# Designing a nanobody against tubulin-specific chaperone A

The target is tubulin-specific chaperone A from Trichonephila clavata.

Target sequence: MSKEILVVLNRKRGSVKTQLTRIKDFINNPDEKDKIKLELKMDTLKSLRIKLSDIRNEYYEVVTKESDLEPLELEILDLEDDCEDIQSSSMEKFAELSQLL

Starting nanobody, numbered sequentially along the chain: QVQLVESGGGLVQPGGSLRLSCAASGFTFSDYAMAWFRQAPGKEREGVSWLSSSGSKRTYVDSVKDRFTISRHNANNTVYLQMNMLKPEDTAIYYCAAYDLAPPGPGPDELEYWGQGTQVTVSS

A model of the two together, with the target as the first chain:
């Protein structure tokens, strides 16, 4: 496997991280009250979770040495925890917006 | 220019403690996963501990679990390895490493940086 595949995977992981940050910022912004926008962000979150799973599997195919794999796994776990935190926060925000209606 | 400088190694008796430090410069510290590796005489370099870029995820090789603690202090651009209950088999040169895992990344060919190492000797 070439280093080029690993560089692409690292960039894909970084893109997921950026998109998760944007969703987190949306959810934590008390001025954002549009339920349809929230639903679209949650659909994006589902897609990002699938991408993370695919990236993890591709890391296992490309990276054979366990000591090289461990830091990549830690970063994936960080992002998976972010997904869980965002999911929980989105449910709270959805409940809040439903009370206002 | 990326620099990693280890310190804190030395000679210690079995059961003793040491705290290793790795001072980092030349990059945005919070974007990097950090790790400690070690190489004992006549052996391959092995991973000891890893710390995610946020500092929230840690892992350890089984032989050092519950004895070693990795941490980072972003204000000082420093990662630490607290080593307790040291054993003769912990004798090695300890290396600090930084992994460029955050976007936008550096060039495609350099994903990790290494320090020069610090010697730890556990002997009675």
């Amino acid at each position: 496997m070439s280093k080029e595949i690993l560089v692409v995977l690292n960039r894909k992981r970084g893109s997921v991280k950026t998109q998760l940050t944007r969703i987190k910022d949306f959810i934590n912004n008390p001025d954002e009250k549009d339920k349809i926008k929230l639903e679209l962000k949650m659909d994006t979150l589902k897609s990002l979770r699938i991408k993370l799973s695919d990236i993890r599997n591709e890391y296992y195919e490309v990276v054979t040495k366990e000591s090289d794999l461990e830091p990549l796994e830690l970063e994936i776990l960080d992002l998976e925890d972010d997904c869980e935190d965002i999911q929980s926060s989105s449910m709270e925000k959805f409940a809040e917006l439903s009370q206002l209606l | 220019q990326v620099q990693l400088v280890e310190s804190g190694g030395g000679l210690v008796q079995p059961g003793g403690s040491l705290r290793l430090s790795c001072a980092a410069s030349g990059f945005t510290f919070s974007d990097y996963a950090m790790a400690w590796f070690r190489q004992a005489p006549g052996k391959e370099r092995e991973g000891v501990s890893w710390l995610s870029s946020s500092g929230s995820k840690r892992t350890y090789v089984d032989s050092v679990k519950d004895r070693f603690t990795i941490s980072r202090h972003n204000a000082n651009n420093t990662v630490y390895l607290q080593m307790n209950m040291l054993k003769p088999e912990d004798t090695a040169i300890y290396y600090c490493a930084a992994y460029d895992l955050a976007p936008p990344g550096p060039g495609p060919d350099e994903l990790e940086y290494w320090g020069q190492g610090t010697q730890v000797t556990v002997s009675s």

All structures and binding effects here are computed predictions, not experimental measurements.

## CDR3 and target P71

Q: The binder's Y99, in CDR3, rests against target P71. What does the swap Y99T do?

A: It is predicted to impair binding severely, and the variant cannot be placed reliably on the target. Aromatic rings stack well against proline, and threonine is probably too short to replace that surface.

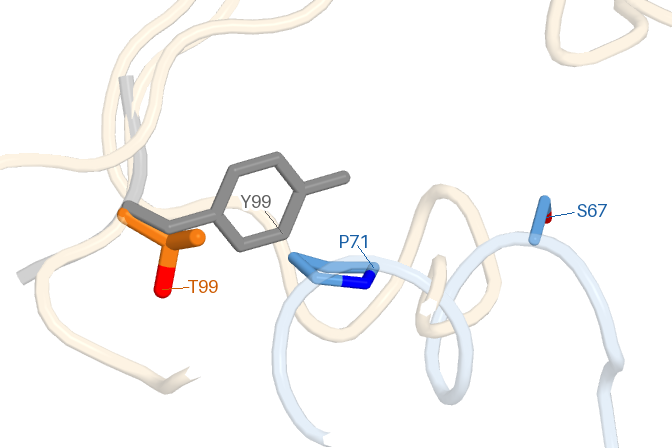
Y99T, laid onto the earlier pose near target S67 and P71, with the old side chain gray, the new one orange and target residues blue. In every panel, a dashed line is a polar contact in that particular model; the description keeps to bonds found in a majority of the models.

## CDR2 and the acidic helix

Q: Binder K57 lies along target L74, L77, D78 and D81, forming a salt bridge with D81. How does K57H fare?

A: This swap is predicted to improve binding and gives the best design so far. H57 sits against L77, D78 and D81 and hydrogen-bonds to D81. Binder S53 gains a hydrogen bond to D78, while S56 loses one and L111 leaves target L6. A compact ring may fit here better than a flexible lysine while still offering D81 a partner.

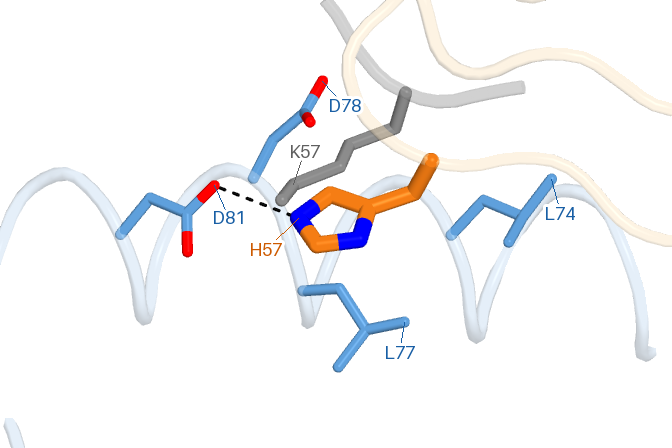
K57H beside target L74, L77, D78 and D81.

Q: Binder S56 now only grazes target D78 and D81, and P106 in CDR3 has no lasting contact. What happens with S56R and P106R together?

A: The pair is predicted to improve binding, and both swaps are carried forward. R56 forms salt bridges with D78, D81 and D82 and hydrogen-bonds to the D78 backbone, while R106 finds no regular partner. A long, positive side chain suits clustered aspartates, so R56 is the likelier cause, though this variant cannot separate the swaps.

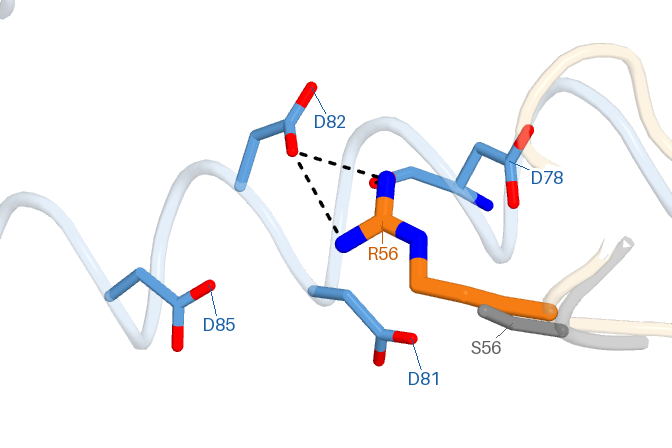
S56R beside target D78, D81, D82 and D85.

Q: Binder S54 hydrogen-bonds to target D78 through both backbone and side chain. What is the effect of S54H?

A: It is predicted to impair binding greatly. H54 keeps those bonds and also leans against D78, so the contacts do not explain the loss.

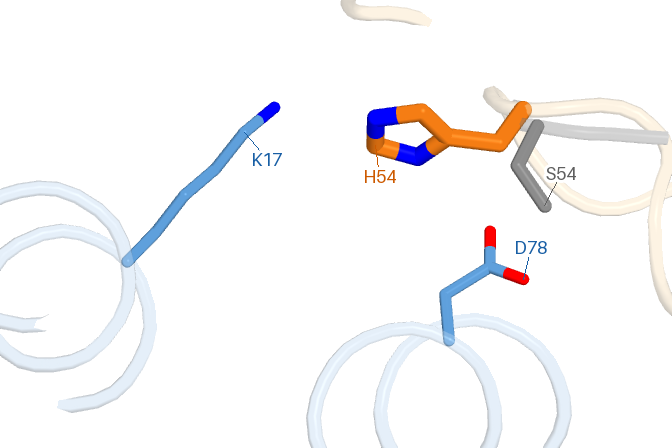
S54H beside target K17 and D78.

Q: Binder S53 hydrogen-bonds to target E75 and D78, R56 pairs with the aspartates, and H57 touches L77 and D78 and bonds to D81. What comes of combining S53P, R56S and H57Y?

A: Together they are predicted to impair binding severely, and no dependable pose emerges. Proline has neither a backbone NH nor a hydroxyl to donate, serine lacks arginine's charge, and tyrosine is bulkier than histidine. Any of these could contribute.

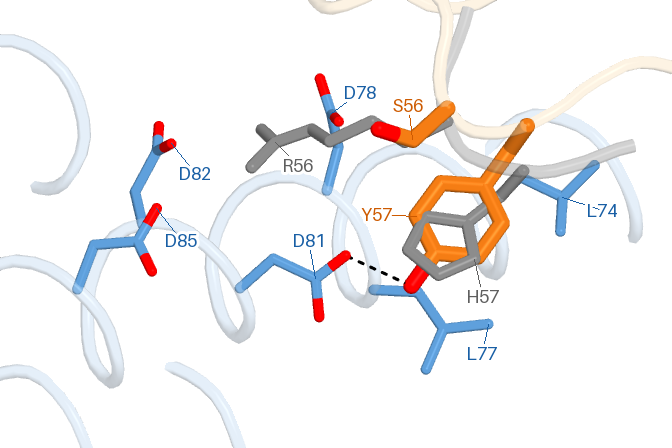
H57Y and R56S with target L74, L77, D78, D81, D82 and D85.

Q: Binder S52 touches target L74 and bonds to D78, S53 bonds to E75 and D78, and R106 has no regular partner. How does a variant with S52T, S53N and R106Q compare?

A: This combination is predicted to impair binding sharply. T52 still reaches L74 and D78, but N53 only brushes K17 and D78, and Q106 meets L6. The binder shifts: W50 leaves target S67 and E70, and S54 loses its backbone bond to D78. New contacts, including a salt bridge from R56 to D85, apparently cannot compensate for disturbing the serines.

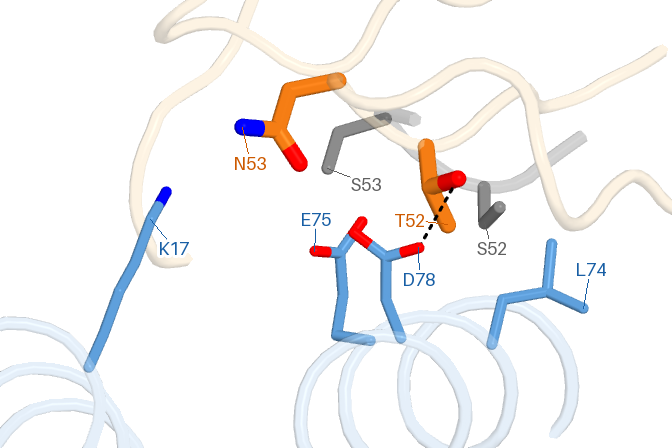
S52T and S53N near target K17, L74, E75 and D78.

## Across CDR2 and CDR3

Q: Alongside S53's bonds to target E75 and D78, binder Y99 touches P71, and L101 touches P71 and L72 while its backbone bonds to R13. What do S53T, Y99M and L101V do together?

A: They are predicted to impair binding. T53 holds E75 but loses D78, and M99 still meets P71. V101 keeps the R13 bond but lies against E75 instead of P71 and L72. The lost D78 bond or reduced cover over P71 and L72 may be responsible.

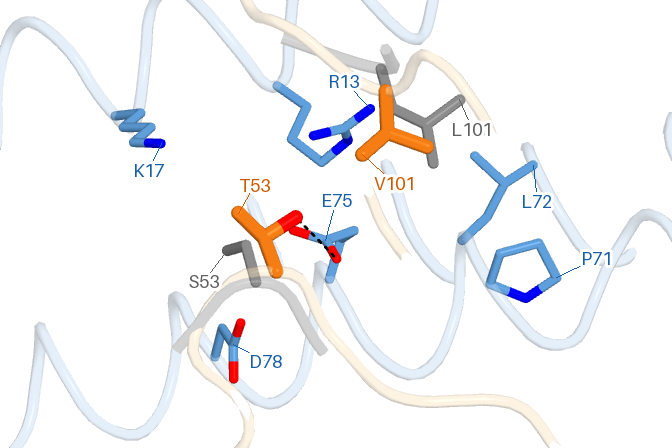
L101V and S53T near target R13, K17, P71, L72, E75 and D78.

Q: Binder R58 makes only glancing contact with target L74. What follows from R58S?

A: Predicted binding is essentially unchanged, so the best design so far keeps R58. Serine skims L74 just as lightly, suggesting that this side chain contributes little.

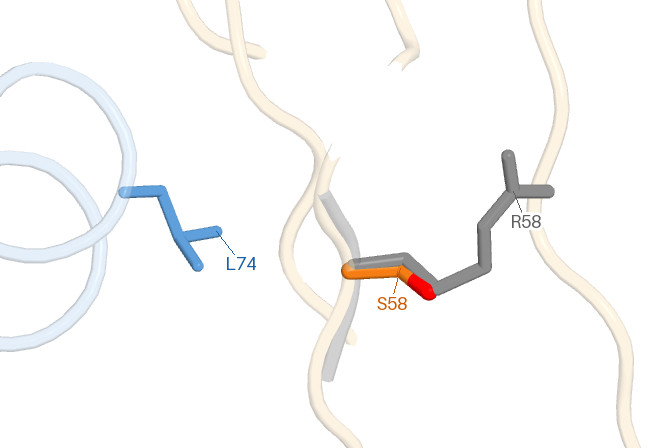
R58S near target L74.

Q: Binder S52 sits against target L74 and hydrogen-bonds to D78. How does S52M fare?

A: The swap is predicted to impair binding severely, leaving the binder without a credible placement. Methionine might seem a good neighbor for leucine, but it cannot supply serine's hydrogen bond and probably needs more room than is available.

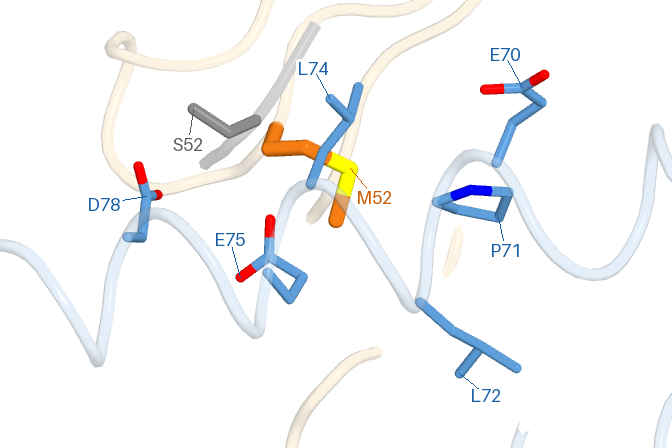
S52M, laid onto the earlier pose near target P71, L74, E75 and D78.

Q: Binder S54 bonds to target D78, while L101 contacts R13, P71 and L72. What about S54Y with L101D?

A: These swaps are predicted to impair binding greatly. The binder adopts a different pose, in which Y54 has no lasting contact and D101 just brushes target S47. A bulky ring may fit poorly at 54, and aspartate at 101 could be repelled by target E75 in the original pose.

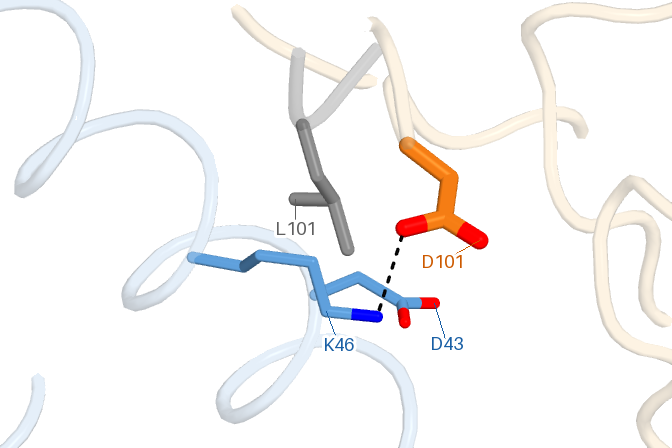
L101D near target D43 and K46, with the old binder laid onto the new pose.

Q: Asparagine, like serine, can donate a hydrogen bond. What does S52N do to the binder's contact with target L74 and D78?

A: It is predicted to impair binding substantially. N52 still bonds to D78, but the L74 contact goes, as does the backbone bond from binder S54 to D78. Even a modestly larger residue seems to unsettle the loop.

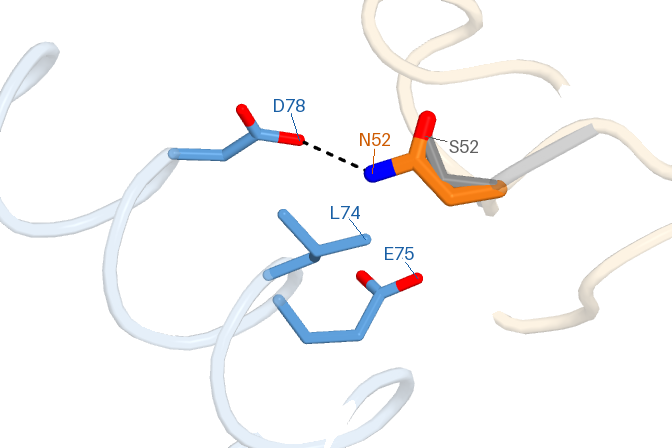
S52N near target L74, E75 and D78, with the old binder laid onto the new pose.

Q: Binder G107, in CDR3, has no consistent contact with the target. What is the effect of G107R?

A: Predicted binding stays about the same, and the swap is not kept. R107 finds no partner either, so the extra positive charge probably sits too far away to matter.

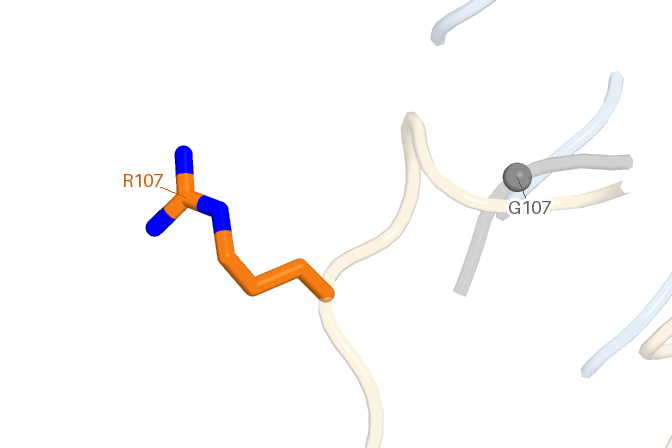
G107R, with the old binder laid onto the new pose and no target residue close enough to draw.

## Along the target from D82 to S67

Q: Binder R56 forms salt bridges with target D78, D81 and D82 and bonds to the D78 backbone. How does R56G compare?

A: This variant is predicted to impair binding. G56 only skims D78, and although binder P104 gains contact with target G14, the salt bridges are gone. Because the swap is made alone, it supports the idea that R56 drove the earlier gain.

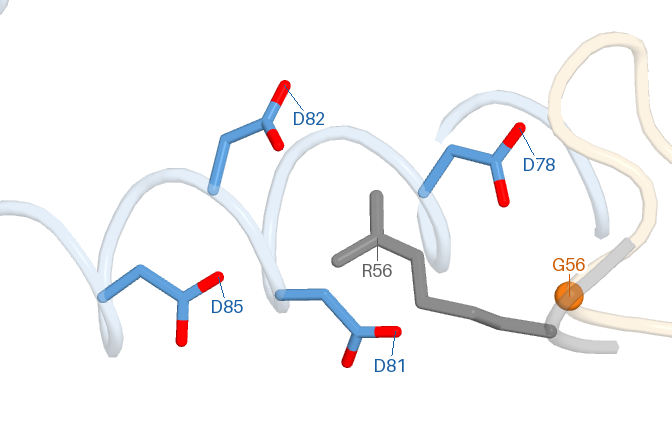
R56G beside target D78, D81, D82 and D85.

Q: Binder R58 grazes target L74, L101 contacts R13, P71 and L72, and E112 sits near the similarly charged D68. What happens with R58S, L101N and E112Y?

A: The combination is predicted to improve binding and becomes the best design so far. S58 still grazes L74, N101 only brushes R13, and Y112 hydrogen-bonds to the backbone of target S67. Elsewhere, binder W50 also bonds to that backbone, A33 meets P71, and Y99 reaches L72.

Relieving the repulsion with D68 may let the binder settle closer. R58S made little difference alone, but neither of the other swaps is isolated, so the credit remains uncertain.

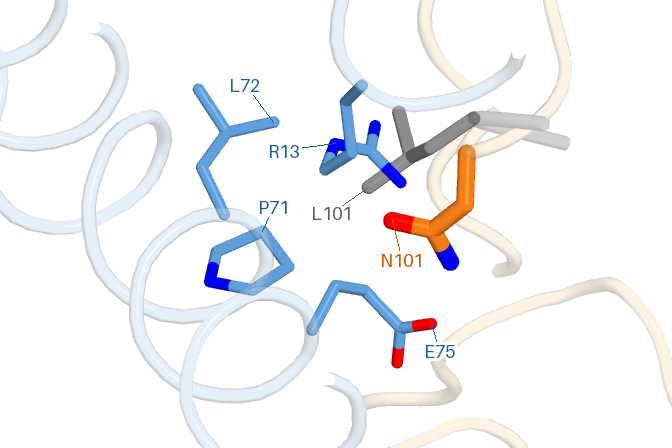
L101N near target R13, P71, L72 and E75.

Q: In this design, binder R56 pairs with target D78 and D82 and bonds to the D78 backbone. What does R56S, a return to the starting residue, do?

A: It is predicted to impair binding greatly. The binder takes a different pose, where S56 has no lasting contact. As with glycine, losing arginine's reach and charge probably loosens the hold on the aspartates.

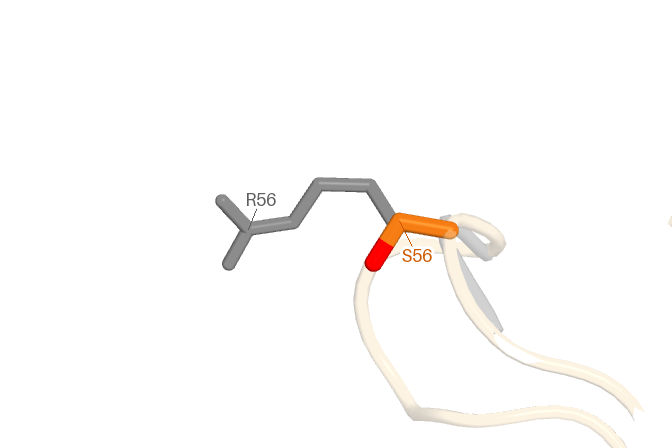
R56S, with the old binder laid onto the new pose and no target residue close enough to draw.

Q: Binder S52 contacts target L74 and D78, T59 rests against E70, and N101 brushes R13. How do S52Y, T59N and N101R fare together?

A: They are predicted to impair binding severely, and no reliable complex forms in the model. Crowding by Y52 would fit the other results at that position, though the accompanying swaps may also contribute.

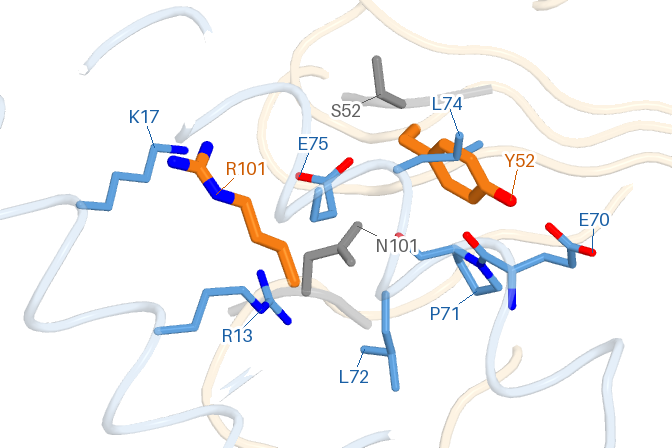
S52Y and N101R, laid onto the earlier pose near target R13, P71, L74 and E75.

## What the target wants

The best design overall carries S56R, K57H, R58S, L101N, P106R and E112Y. It is predicted to bind far better than the starting nanobody, with a confidently modelled interface.

Final sequence: QVQLVESGGGLVQPGGSLRLSCAASGFTFSDYAMAWFRQAPGKEREGVSWLSSSGRHSTYVDSVKDRFTISRHNANNTVYLQMNMLKPEDTAIYYCAAYDNAPPGRGPDELYYWGQGTQVTVSS

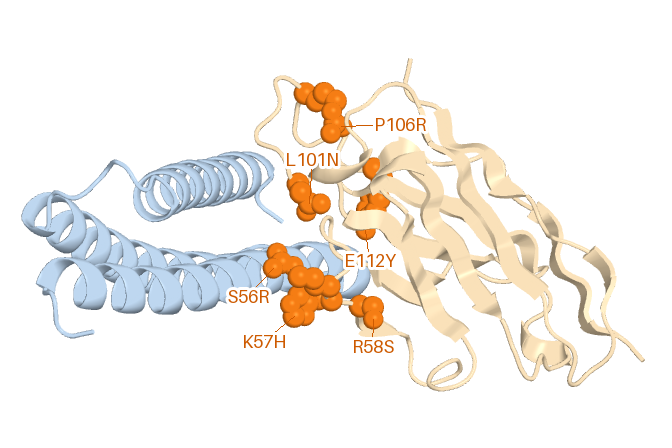
The final complex, with the target pale blue, the binder pale orange and side chains that differ from the start as orange spheres.

The predictions favor a binder that follows the target's acidic helical surface from S67 to D82. In CDR2, they favor small hydrogen-bond donors at 52, 53 and 54, where serines engage target E75 and D78. Arginine at 56 supplies positive charge for D78 and D82, while histidine at 57 lies against L74 and L77 and bonds to D81.

Toward the other end, they favor an aromatic residue at binder position 99, over target P71 and L72, with A33, F37 and W50 covering neighboring surface. Neutral tyrosine at 112 appears to suit the region around target S67 and D68 better than glutamate, although it was tested only with other swaps. Leucine is not essential at 101, and positions 58 and 107 tolerate the changes tried.

The predictions argue against enlarging the serines at 52 to 54, replacing R56 with a small residue, or shrinking Y99. Negative charge facing the target's acidic residues also looks unfavorable, and added positive charge seems useful only where it can reach them.